An antibody Fv against the cystatin domain of histidine-rich glycoprotein

The starting design is an antibody Fv, modelled with its loops gathered around a beta strand in a cystatin domain of human histidine-rich glycoprotein. All structures and binding changes here are computed, and none is measured in the lab.

Target sequence: VSPTDCSAVEPEAEKALDLINKRRRDGYLFQLLRIADAHLDRVENTTVYYLVLDVQESDCSVLSRKYWNDCEPPDSRRPSEIVIGQCKVIATRHSHESQDLRVIDFNCTTSSVSSALA

Starting design: VH: QVQLVQSGAEVKKPGASVKVSCKAFGYTYDRVFTHWVRQAPGQGLEWVGWILPKLGITNYAQKFQGRVTMTRDTSISTAYMELSRLRSDDTAVYYCARPKGIFKPEGGMAYWGQGTMVTVSS VL: DIQMTQSPSSVSASVGDRVTIACRASQSINKYLNWYQQRPGKAPQLLIYAASTLQSGVPSRFSGSGSGTDFTLTINSLQPEDFATYYCQQSNSLKTTFGGGTKLEIK

Predicted starting complex, target first:
Amino acid sequence: VSPTDCSAVEPEAEKALDLINKRRRDGYLFQLLRIADAHLDRVENTTVYYLVLDVQESDCSVLSRKYWNDCEPPDSRRPSEIVIGQCKVIATRHSHESQDLRVIDFNCTTSSVSSALA
Amino acid sequence: QVQLVQSGAEVKKPGASVKVSCKAFGYTYDRVFTHWVRQAPGQGLEWVGWILPKLGITNYAQKFQGRVTMTRDTSISTAYMELSRLRSDDTAVYYCARPKGIFKPEGGMAYWGQGTMVTVSS
Amino acid sequence: DIQMTQSPSSVSASVGDRVTIACRASQSINKYLNWYQQRPGKAPQLLIYAASTLQSGVPSRFSGSGSGTDFTLTINSLQPEDFATYYCQQSNSLKTTFGGGTKLEIK
Repeated sequence: VSPTDCSAVEPEAEKALDLINKRRRDGYLFQLLRIADAHLDRVENTTVYYLVLDVQESDCSVLSRKYWNDCEPPDSRRPSEIVIGQCKVIATRHSHESQDLRVIDFNCTTSSVSSALA
Repeated sequence: QVQLVQSGAEVKKPGASVKVSCKAFGYTYDRVFTHWVRQAPGQGLEWVGWILPKLGITNYAQKFQGRVTMTRDTSISTAYMELSRLRSDDTAVYYCARPKGIFKPEGGMAYWGQGTMVTVSS
Repeated sequence: DIQMTQSPSSVSASVGDRVTIACRASQSINKYLNWYQQRPGKAPQLLIYAASTLQSGVPSRFSGSGSGTDFTLTINSLQPEDFATYYCQQSNSLKTTFGGGTKLEIK
């Protein structure tokens, strides 16, 4: 099930990525490039989000404890230094108006842009 | 509804640089890619790259790496493409284009600027 | 990079004819294939996205099909305004690519 409005899912995608970044222990903070897929399921008072997020590494280490929005992108003139990835996410929200998004599970994979060009 | 308005035609000499602007109008200036696509006279469409205006993130076609720089000024909803060390085969109409949204299946470029003719001649 | 190959490069047809244009990707692009119409001197216009979904305002005589690597644009009952150049474009990859185009000419 896809959302009826892309903007309705964008805040959840951004929050989910922030939460994923806080749980990661090595590498660089991910920044959101696009939402590759989104499905919603509603069970009583709970909305379940199934998100697939295309991401890029920023210039901030995950150990910096920064928000990914505060990080600079790496220099894109050298694509071998750009790491693109994808995160598959399951997240929940227990009320329609709650700000309490919770990431249940995630899996992120990465590859450098230069390996895609080779 | 989104409209993209580009800067006017440019005539340049080989070796010079050109900077084309693309101003967005409408209800949403959102975080979708702004693509740049060029078309040489009598030729097909050629992707140059994209910028994600909210974050300033860019991605360029390999052919243009080192010669193209895409920037933006979010306060005026404007994206820029600068192409340096111009050659005669850079003569083309340069378009900005925008997908419907941030969602991957919406990746078709629903909105196009009117195009900017850049002529490079000695 | 994903190469997109269009065929034919040109076709002559009459008003009322049915025309089919093919686009092939060098690797699977799922459904993330878009079709554009470009009239002379104009910017391209999106016709179809996600292989088969018509963009708002596009006449129903246009249709798209395919998935994976092989895609088709069909125009049923050609109208005079349909004589233009048509491009496919994959948006599966962040590095998007266009096909070489198909020029549709009136006979």

Residues are numbered sequentially along each chain, not by an antibody scheme. Heavy-chain Ile102 and Lys104, in CDR-H3, form backbone hydrogen bonds with target Ile35. Heavy-chain Phe33, Leu52 and Ile57 surround target Leu33, while the backbones of light-chain Ser91 and Asn92 hydrogen-bond to target Arg34. Each trial alters the working design, the best so far, and is compared with it.

What does heavy-chain Lys104Ile do? Besides its backbone bond, the lysine lies against target Ala36 and Arg34, putting two positive charges close together.

Prediction: The swap ranks worse and is dropped. The model no longer places the antibody reliably, so contacts cannot explain why. One possibility is that isoleucine, which branches next to the backbone, fits this loop poorly.

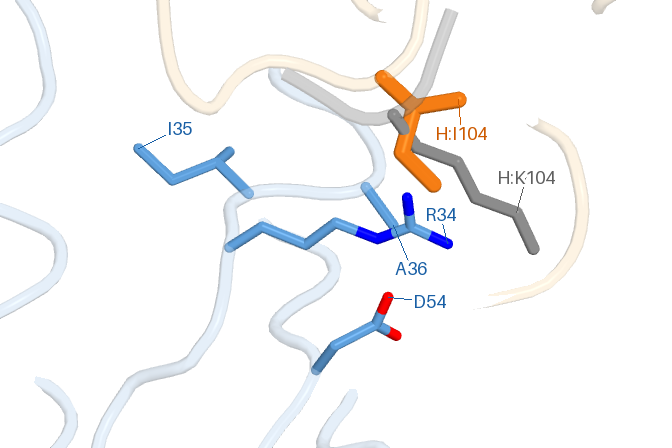
Heavy-chain Lys104Ile, with the old side chain gray, the new one orange, and target Arg34, Ile35, Ala36 and Asp54 blue. The close-ups each come from a single predicted structure, whose polar contacts are dashed; the text counts only contacts that most of the models share.

What happens with light-chain Lys95Trp? This CDR-L3 lysine touches target Leu117.

Prediction: The variant ranks far better and becomes the working design. Tryptophan spreads over target Ile84 and the helical residues Val113, Ala116 and Leu117. Its broad ring probably buries a nonpolar patch that a slender, charged lysine leaves exposed. Elsewhere, heavy-chain Tyr29 gains a hydrogen bond to target Glu10.

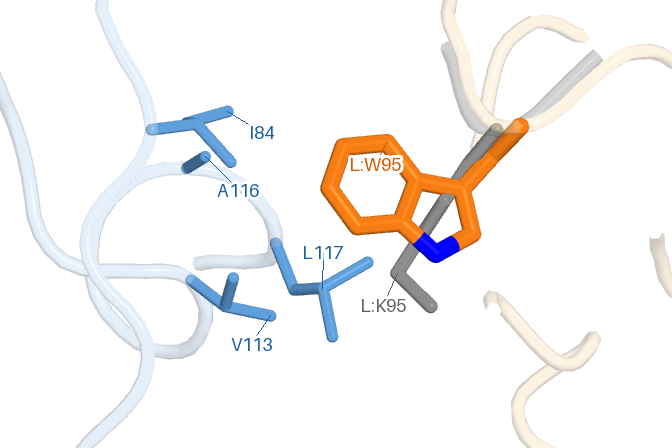
Light-chain Lys95Trp with target Ile84, Val113, Ala116 and Leu117.

How does heavy-chain Ile102Pro/Phe103Ser fare? The isoleucine pairs with the backbone of target Ile35 and touches Cys6, Leu32 and Arg34. The phenylalanine meets target Cys6, Ile35 and Asp37.

Prediction: The pair ranks about the same and is not kept. Proline, which has no backbone NH, loses the pairing and sits against target Ser7 and Glu10, while serine still touches target Cys6 and Ile35. A salt bridge gained between heavy-chain Arg31 and target Glu10 may offset the loss.

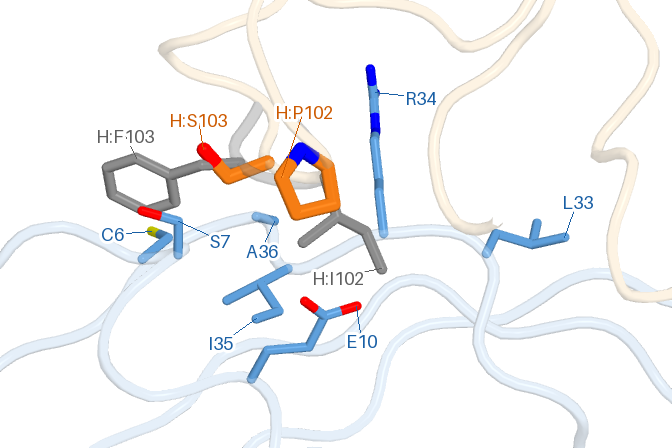
Heavy-chain Ile102Pro/Phe103Ser with target Cys6, Ser7, Glu10 and Leu33 through Ala36.

What comes of heavy-chain Leu55Phe/light-chain Trp95Val? The leucine touches target Gln31 and Asn69, and the tryptophan covers the nonpolar patch.

Prediction: Together they are predicted to weaken binding, so neither stays. Phenylalanine adds contact with target Trp68, but valine has no lasting hold on the target. Uncovering the patch is the likelier cause, though this trial does not separate the swaps.

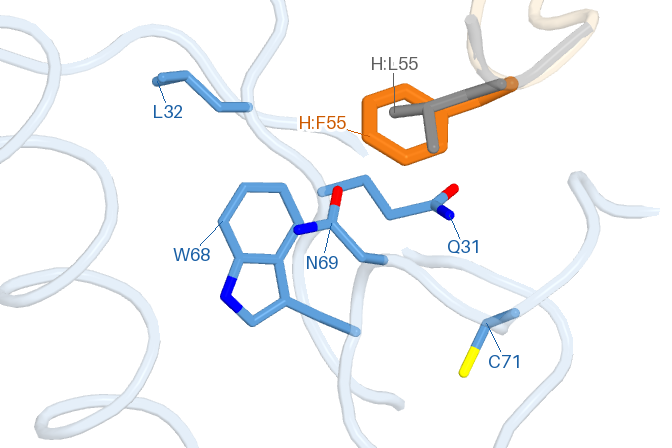
Heavy-chain Leu55Phe with target Gln31, Trp68 and Asn69.

What about heavy-chain Ile57Lys? This CDR-H2 isoleucine nestles among target Gln31, Leu33 and Pro73.

Prediction: The result is a far poorer predicted binder and is discarded. Its placement is too uncertain to read new contacts from. A charged side chain is plausibly costly to bury beside leucine and proline.

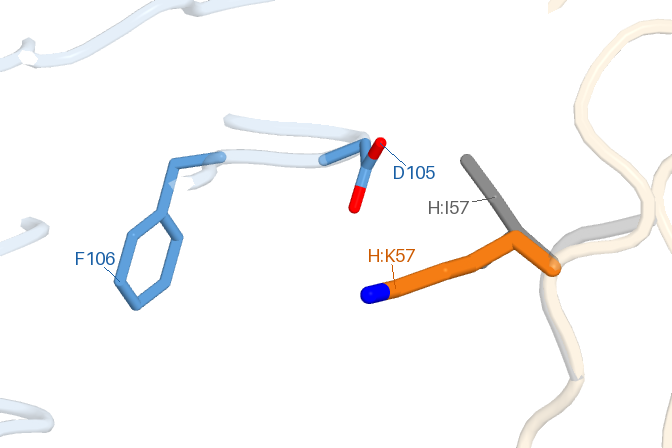
Heavy-chain Ile57Lys with target Asp105 and Phe106, the old binder laid onto the new pose.

Where does heavy-chain Tyr29Glu/light-chain Ser91Glu lead? The tyrosine hydrogen-bonds to target Glu10, and the serine's backbone to target Arg34.

Prediction: The pair ranks slightly better, and both swaps join the working design. Light-chain Glu91 keeps the backbone bond, and its negative charge may suit the arginine. Heavy-chain Glu29 trades its hydrogen bond for a seemingly unfavorable position near the like-charged target Glu10. Heavy-chain Phe103 and Pro105 also gain contact with target Ala38 and Ala36, respectively. Neither swap can be credited alone.

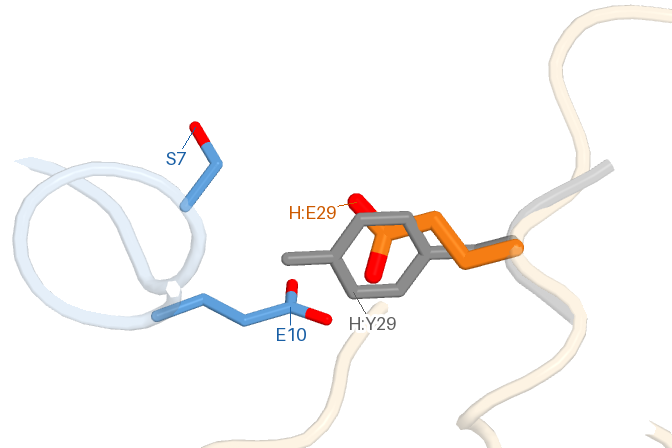
Heavy-chain Tyr29Glu with target Ser7 and Glu10.

What is the effect of heavy-chain Thr58Leu? In the working design, the threonine only grazes target Ser76.

Prediction: The swap is predicted to be harmful, and threonine stays. Leucine makes fuller contact with target Ser76, but heavy-chain Leu55 loses target Gln31 and heavy-chain Ile102 loses target Leu32. Other contacts are gained, so the cause is unclear.

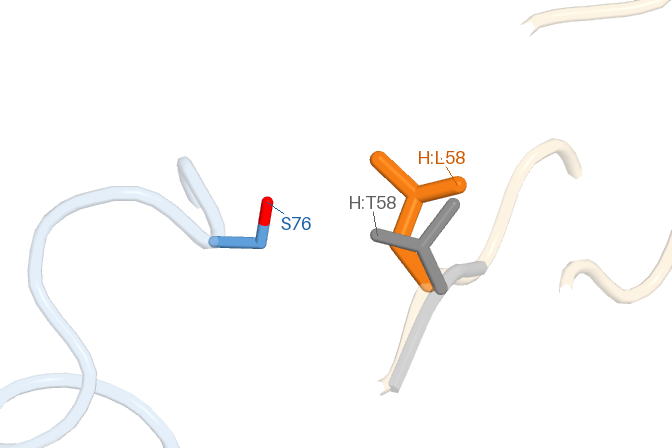
Heavy-chain Thr58Leu with target Ser76.

What does heavy-chain Lys104Leu do? The lysine still rests against target Arg34 and Ala36, with its backbone bonded to target Ile35.

Prediction: This variant is predicted to bind slightly better and is carried forward. Leucine preserves those contacts while removing the positive charge beside the arginine, which probably eases repulsion. Isoleucine also removes the charge yet ranks worse in the starting design, so shape seems to matter too, although the two swaps are made in different backgrounds.

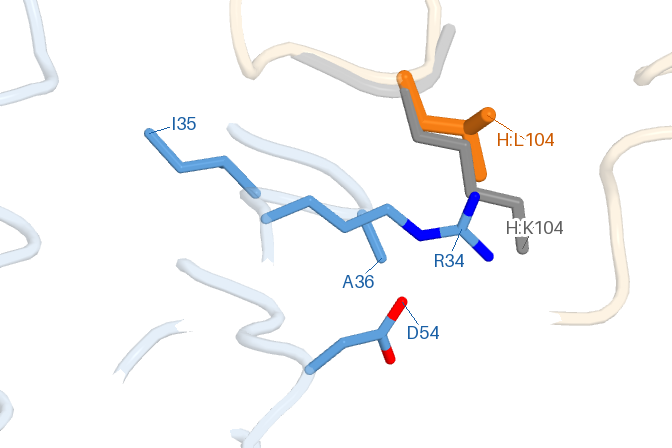
Heavy-chain Lys104Leu with target Arg34, Ile35, Ala36 and Asp54.

How does heavy-chain Arg31Tyr compare? This CDR-H1 arginine now forms a salt bridge with target Glu14 and a hydrogen bond with target Asn69.

Prediction: The ranking hardly moves, and arginine stays. Tyrosine lies against target Glu14, Leu32 and Trp68 and hydrogen-bonds to that leucine's backbone, apparently a fair exchange for the salt bridge.

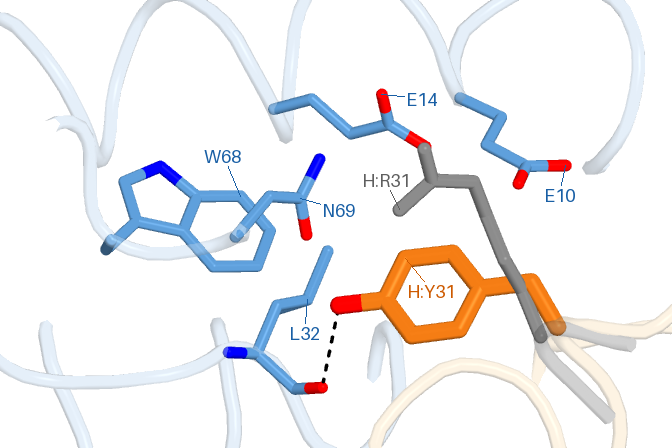
Heavy-chain Arg31Tyr with target Glu14, Leu32, Trp68 and Asn69.

What follows from light-chain Tyr32His? The tyrosine, in CDR-L1, just brushes target Ala36.

Prediction: The swap is predicted to be harmless but brings no gain and is left out. Histidine makes no consistent target contact, suggesting that this position contributes little.

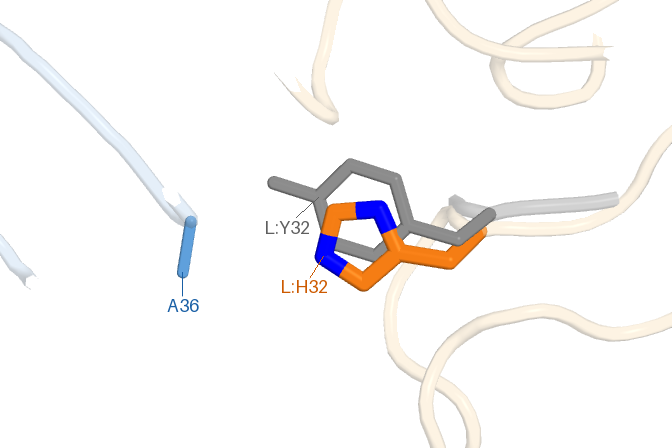
Light-chain Tyr32His with target Ala36.

And light-chain Ser93Ile? The serine has only glancing contact with target Arg34.

Prediction: This design is predicted to bind worse and is set aside. Isoleucine engages the arginine no more closely, while light-chain Trp95 loses target Ala116 and heavy-chain Gln65 loses target Ser76 and Pro79. The added bulk may shift how CDR-L3, and the antibody with it, sits.

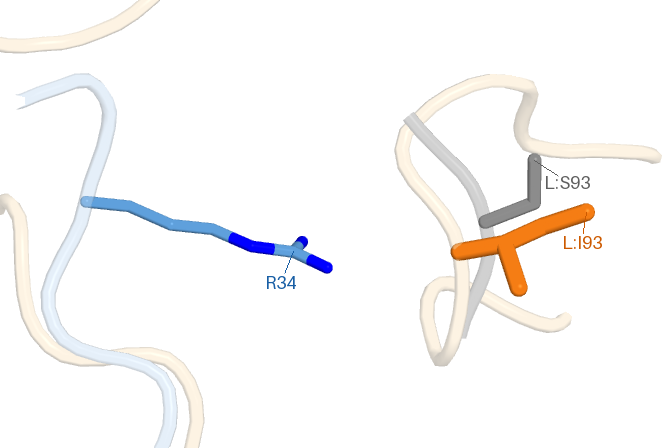
Light-chain Ser93Ile with target Arg34.

What happens with heavy-chain Arg31Asn/Leu55Tyr? The arginine engages target Glu14 and Asn69, and the leucine touches target Gln31 and Asn69.

Prediction: The pair ranks about level with the working design, which stands. Asparagine hydrogen-bonds to target Glu10. Tyrosine keeps the leucine's contacts, reaches target Trp68 and hydrogen-bonds to target Asn69. Heavy-chain Lys54 takes over the salt bridge to target Glu14, perhaps covering for the arginine.

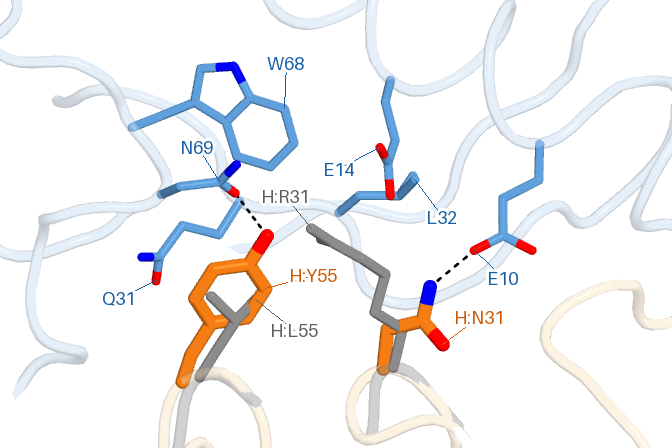
Heavy-chain Arg31Asn/Leu55Tyr with target Glu10, Glu14, Gln31, Trp68 and Asn69.

What does heavy-chain Arg31Met do? It replaces the partner of target Glu14 and Asn69 with a flexible, uncharged side chain.

Prediction: Predicted binding is essentially unchanged, and the swap is not adopted. Methionine settles against target Leu32 and Trp68. With both polar and nonpolar partners within reach, this position seems able to use quite different residues.

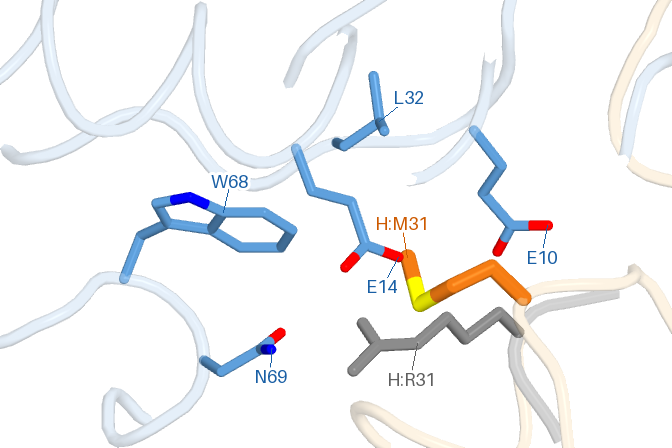
Heavy-chain Arg31Met with target Glu14, Leu32, Trp68 and Asn69.

How does heavy-chain Leu55Asn fare? The leucine leans on target Gln31 and Asn69.

Prediction: Asparagine is predicted to weaken binding, so leucine remains. The new side chain only skims target Gln31, Cys71, Glu72 and Pro73. It probably gives up the leucine's close fit without earning a hydrogen bond in return.

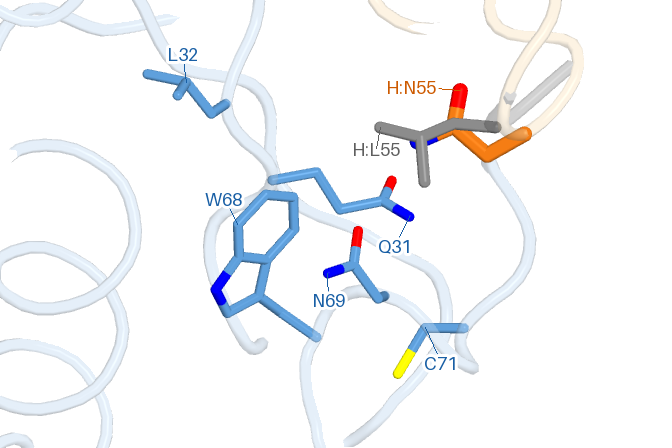
Heavy-chain Leu55Asn with target Gln31, Asn69 and Cys71.

What about light-chain Asn92Tyr? The asparagine hydrogen-bonds to target Arg34 through its backbone.

Prediction: The variant ranks much the same and is not kept. Tyrosine makes the same bond, which likely explains the tolerance, since a backbone contact need not depend on the side chain.

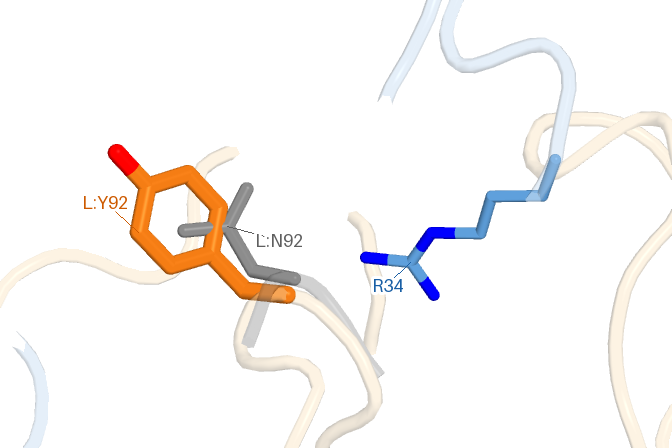
Light-chain Asn92Tyr with target Arg34.

What comes of heavy-chain Leu55Gln? The leucine's contacts are again target Gln31 and Asn69.

Prediction: This swap is predicted to be harmless, with no gain to carry forward. Glutamine touches target Asn69 and hydrogen-bonds to the target backbone at Asn69 and Cys71. One carbon longer than asparagine, it apparently reaches partners that the shorter amide misses.

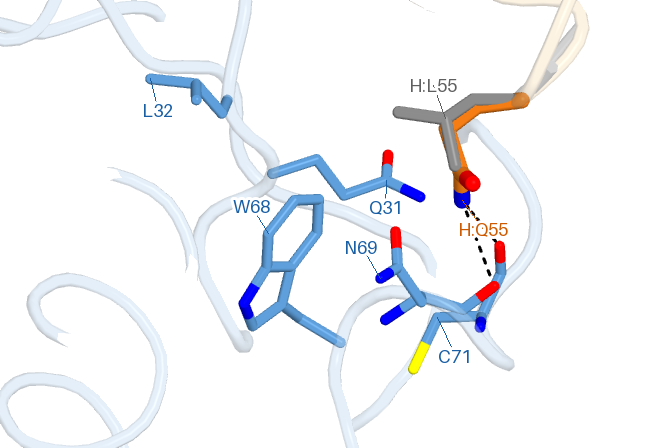
Heavy-chain Leu55Gln with target Gln31, Asn69 and Cys71.

What is the effect of light-chain Trp95Lys? The tryptophan spans target Ile84, Val113, Ala116 and Leu117, and the swap restores the starting residue.

Prediction: The reversal ranks worse, and tryptophan stays. Lysine holds on to target Leu117 alone, supporting the idea that covering the whole patch matters.

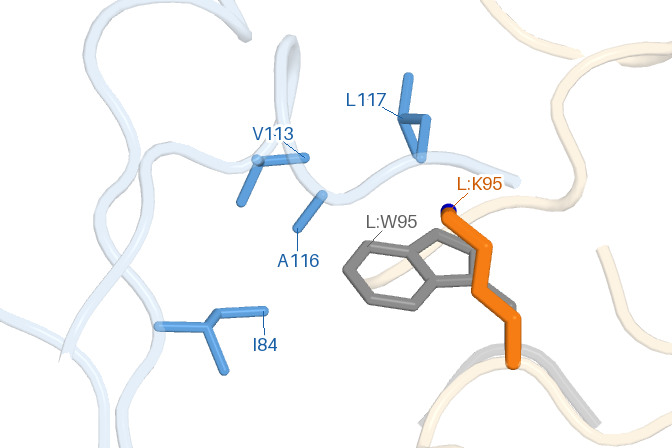
Light-chain Trp95Lys with target Ile84, Val113, Ala116 and Leu117.

The best design overall carries heavy-chain Tyr29Glu/Lys104Leu and light-chain Ser91Glu/Lys95Trp. It is predicted to bind far better than the start, and its interface is modelled with confidence.

Final design: VH: QVQLVQSGAEVKKPGASVKVSCKAFGYTEDRVFTHWVRQAPGQGLEWVGWILPKLGITNYAQKFQGRVTMTRDTSISTAYMELSRLRSDDTAVYYCARPKGIFLPEGGMAYWGQGTMVTVSS VL: DIQMTQSPSSVSASVGDRVTIACRASQSINKYLNWYQQRPGKAPQLLIYAASTLQSGVPSRFSGSGSGTDFTLTINSLQPEDFATYYCQQENSLWTTFGGGTKLEIK

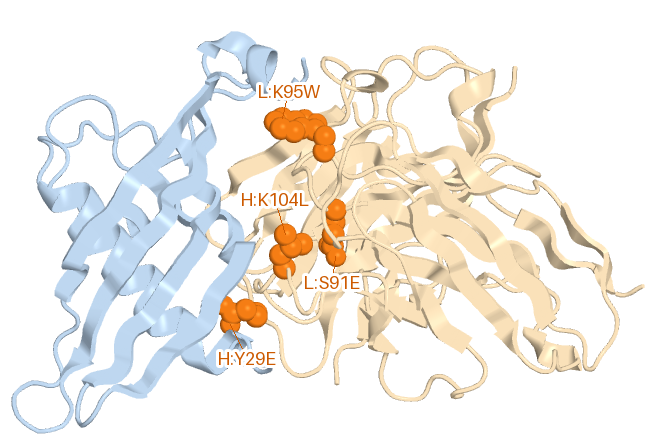
The final complex, with the target pale blue, the binder pale orange and side chains that differ from the start as orange spheres.

For this target, the predictions most clearly favor nonpolar side chains at two places: tryptophan at light-chain 95, covering target Ile84 and the neighboring helix, and isoleucine at heavy-chain 57, which joins heavy-chain Phe33, Trp50 and Leu52 around target Leu33. The best design also keeps the CDR-H3 backbone paired with target Ile35 and the CDR-L3 backbone bonded to target Arg34. Beside that arginine, leucine is slightly favored over lysine at heavy-chain 104. The glutamates at heavy-chain 29 and light-chain 91 have modest support, and only as a pair.

Heavy-chain 55 appears to need either a snug fit, as with leucine, or enough reach to hydrogen-bond, as with glutamine. Heavy-chain 31 and light-chain 32 and 92 tolerate the swaps tried. The predictions argue against lysine at heavy-chain 57 or light-chain 95, asparagine at heavy-chain 55, isoleucine at heavy-chain 104, and bulkier aliphatic replacements for the small, polar heavy-chain Thr58 and light-chain Ser93.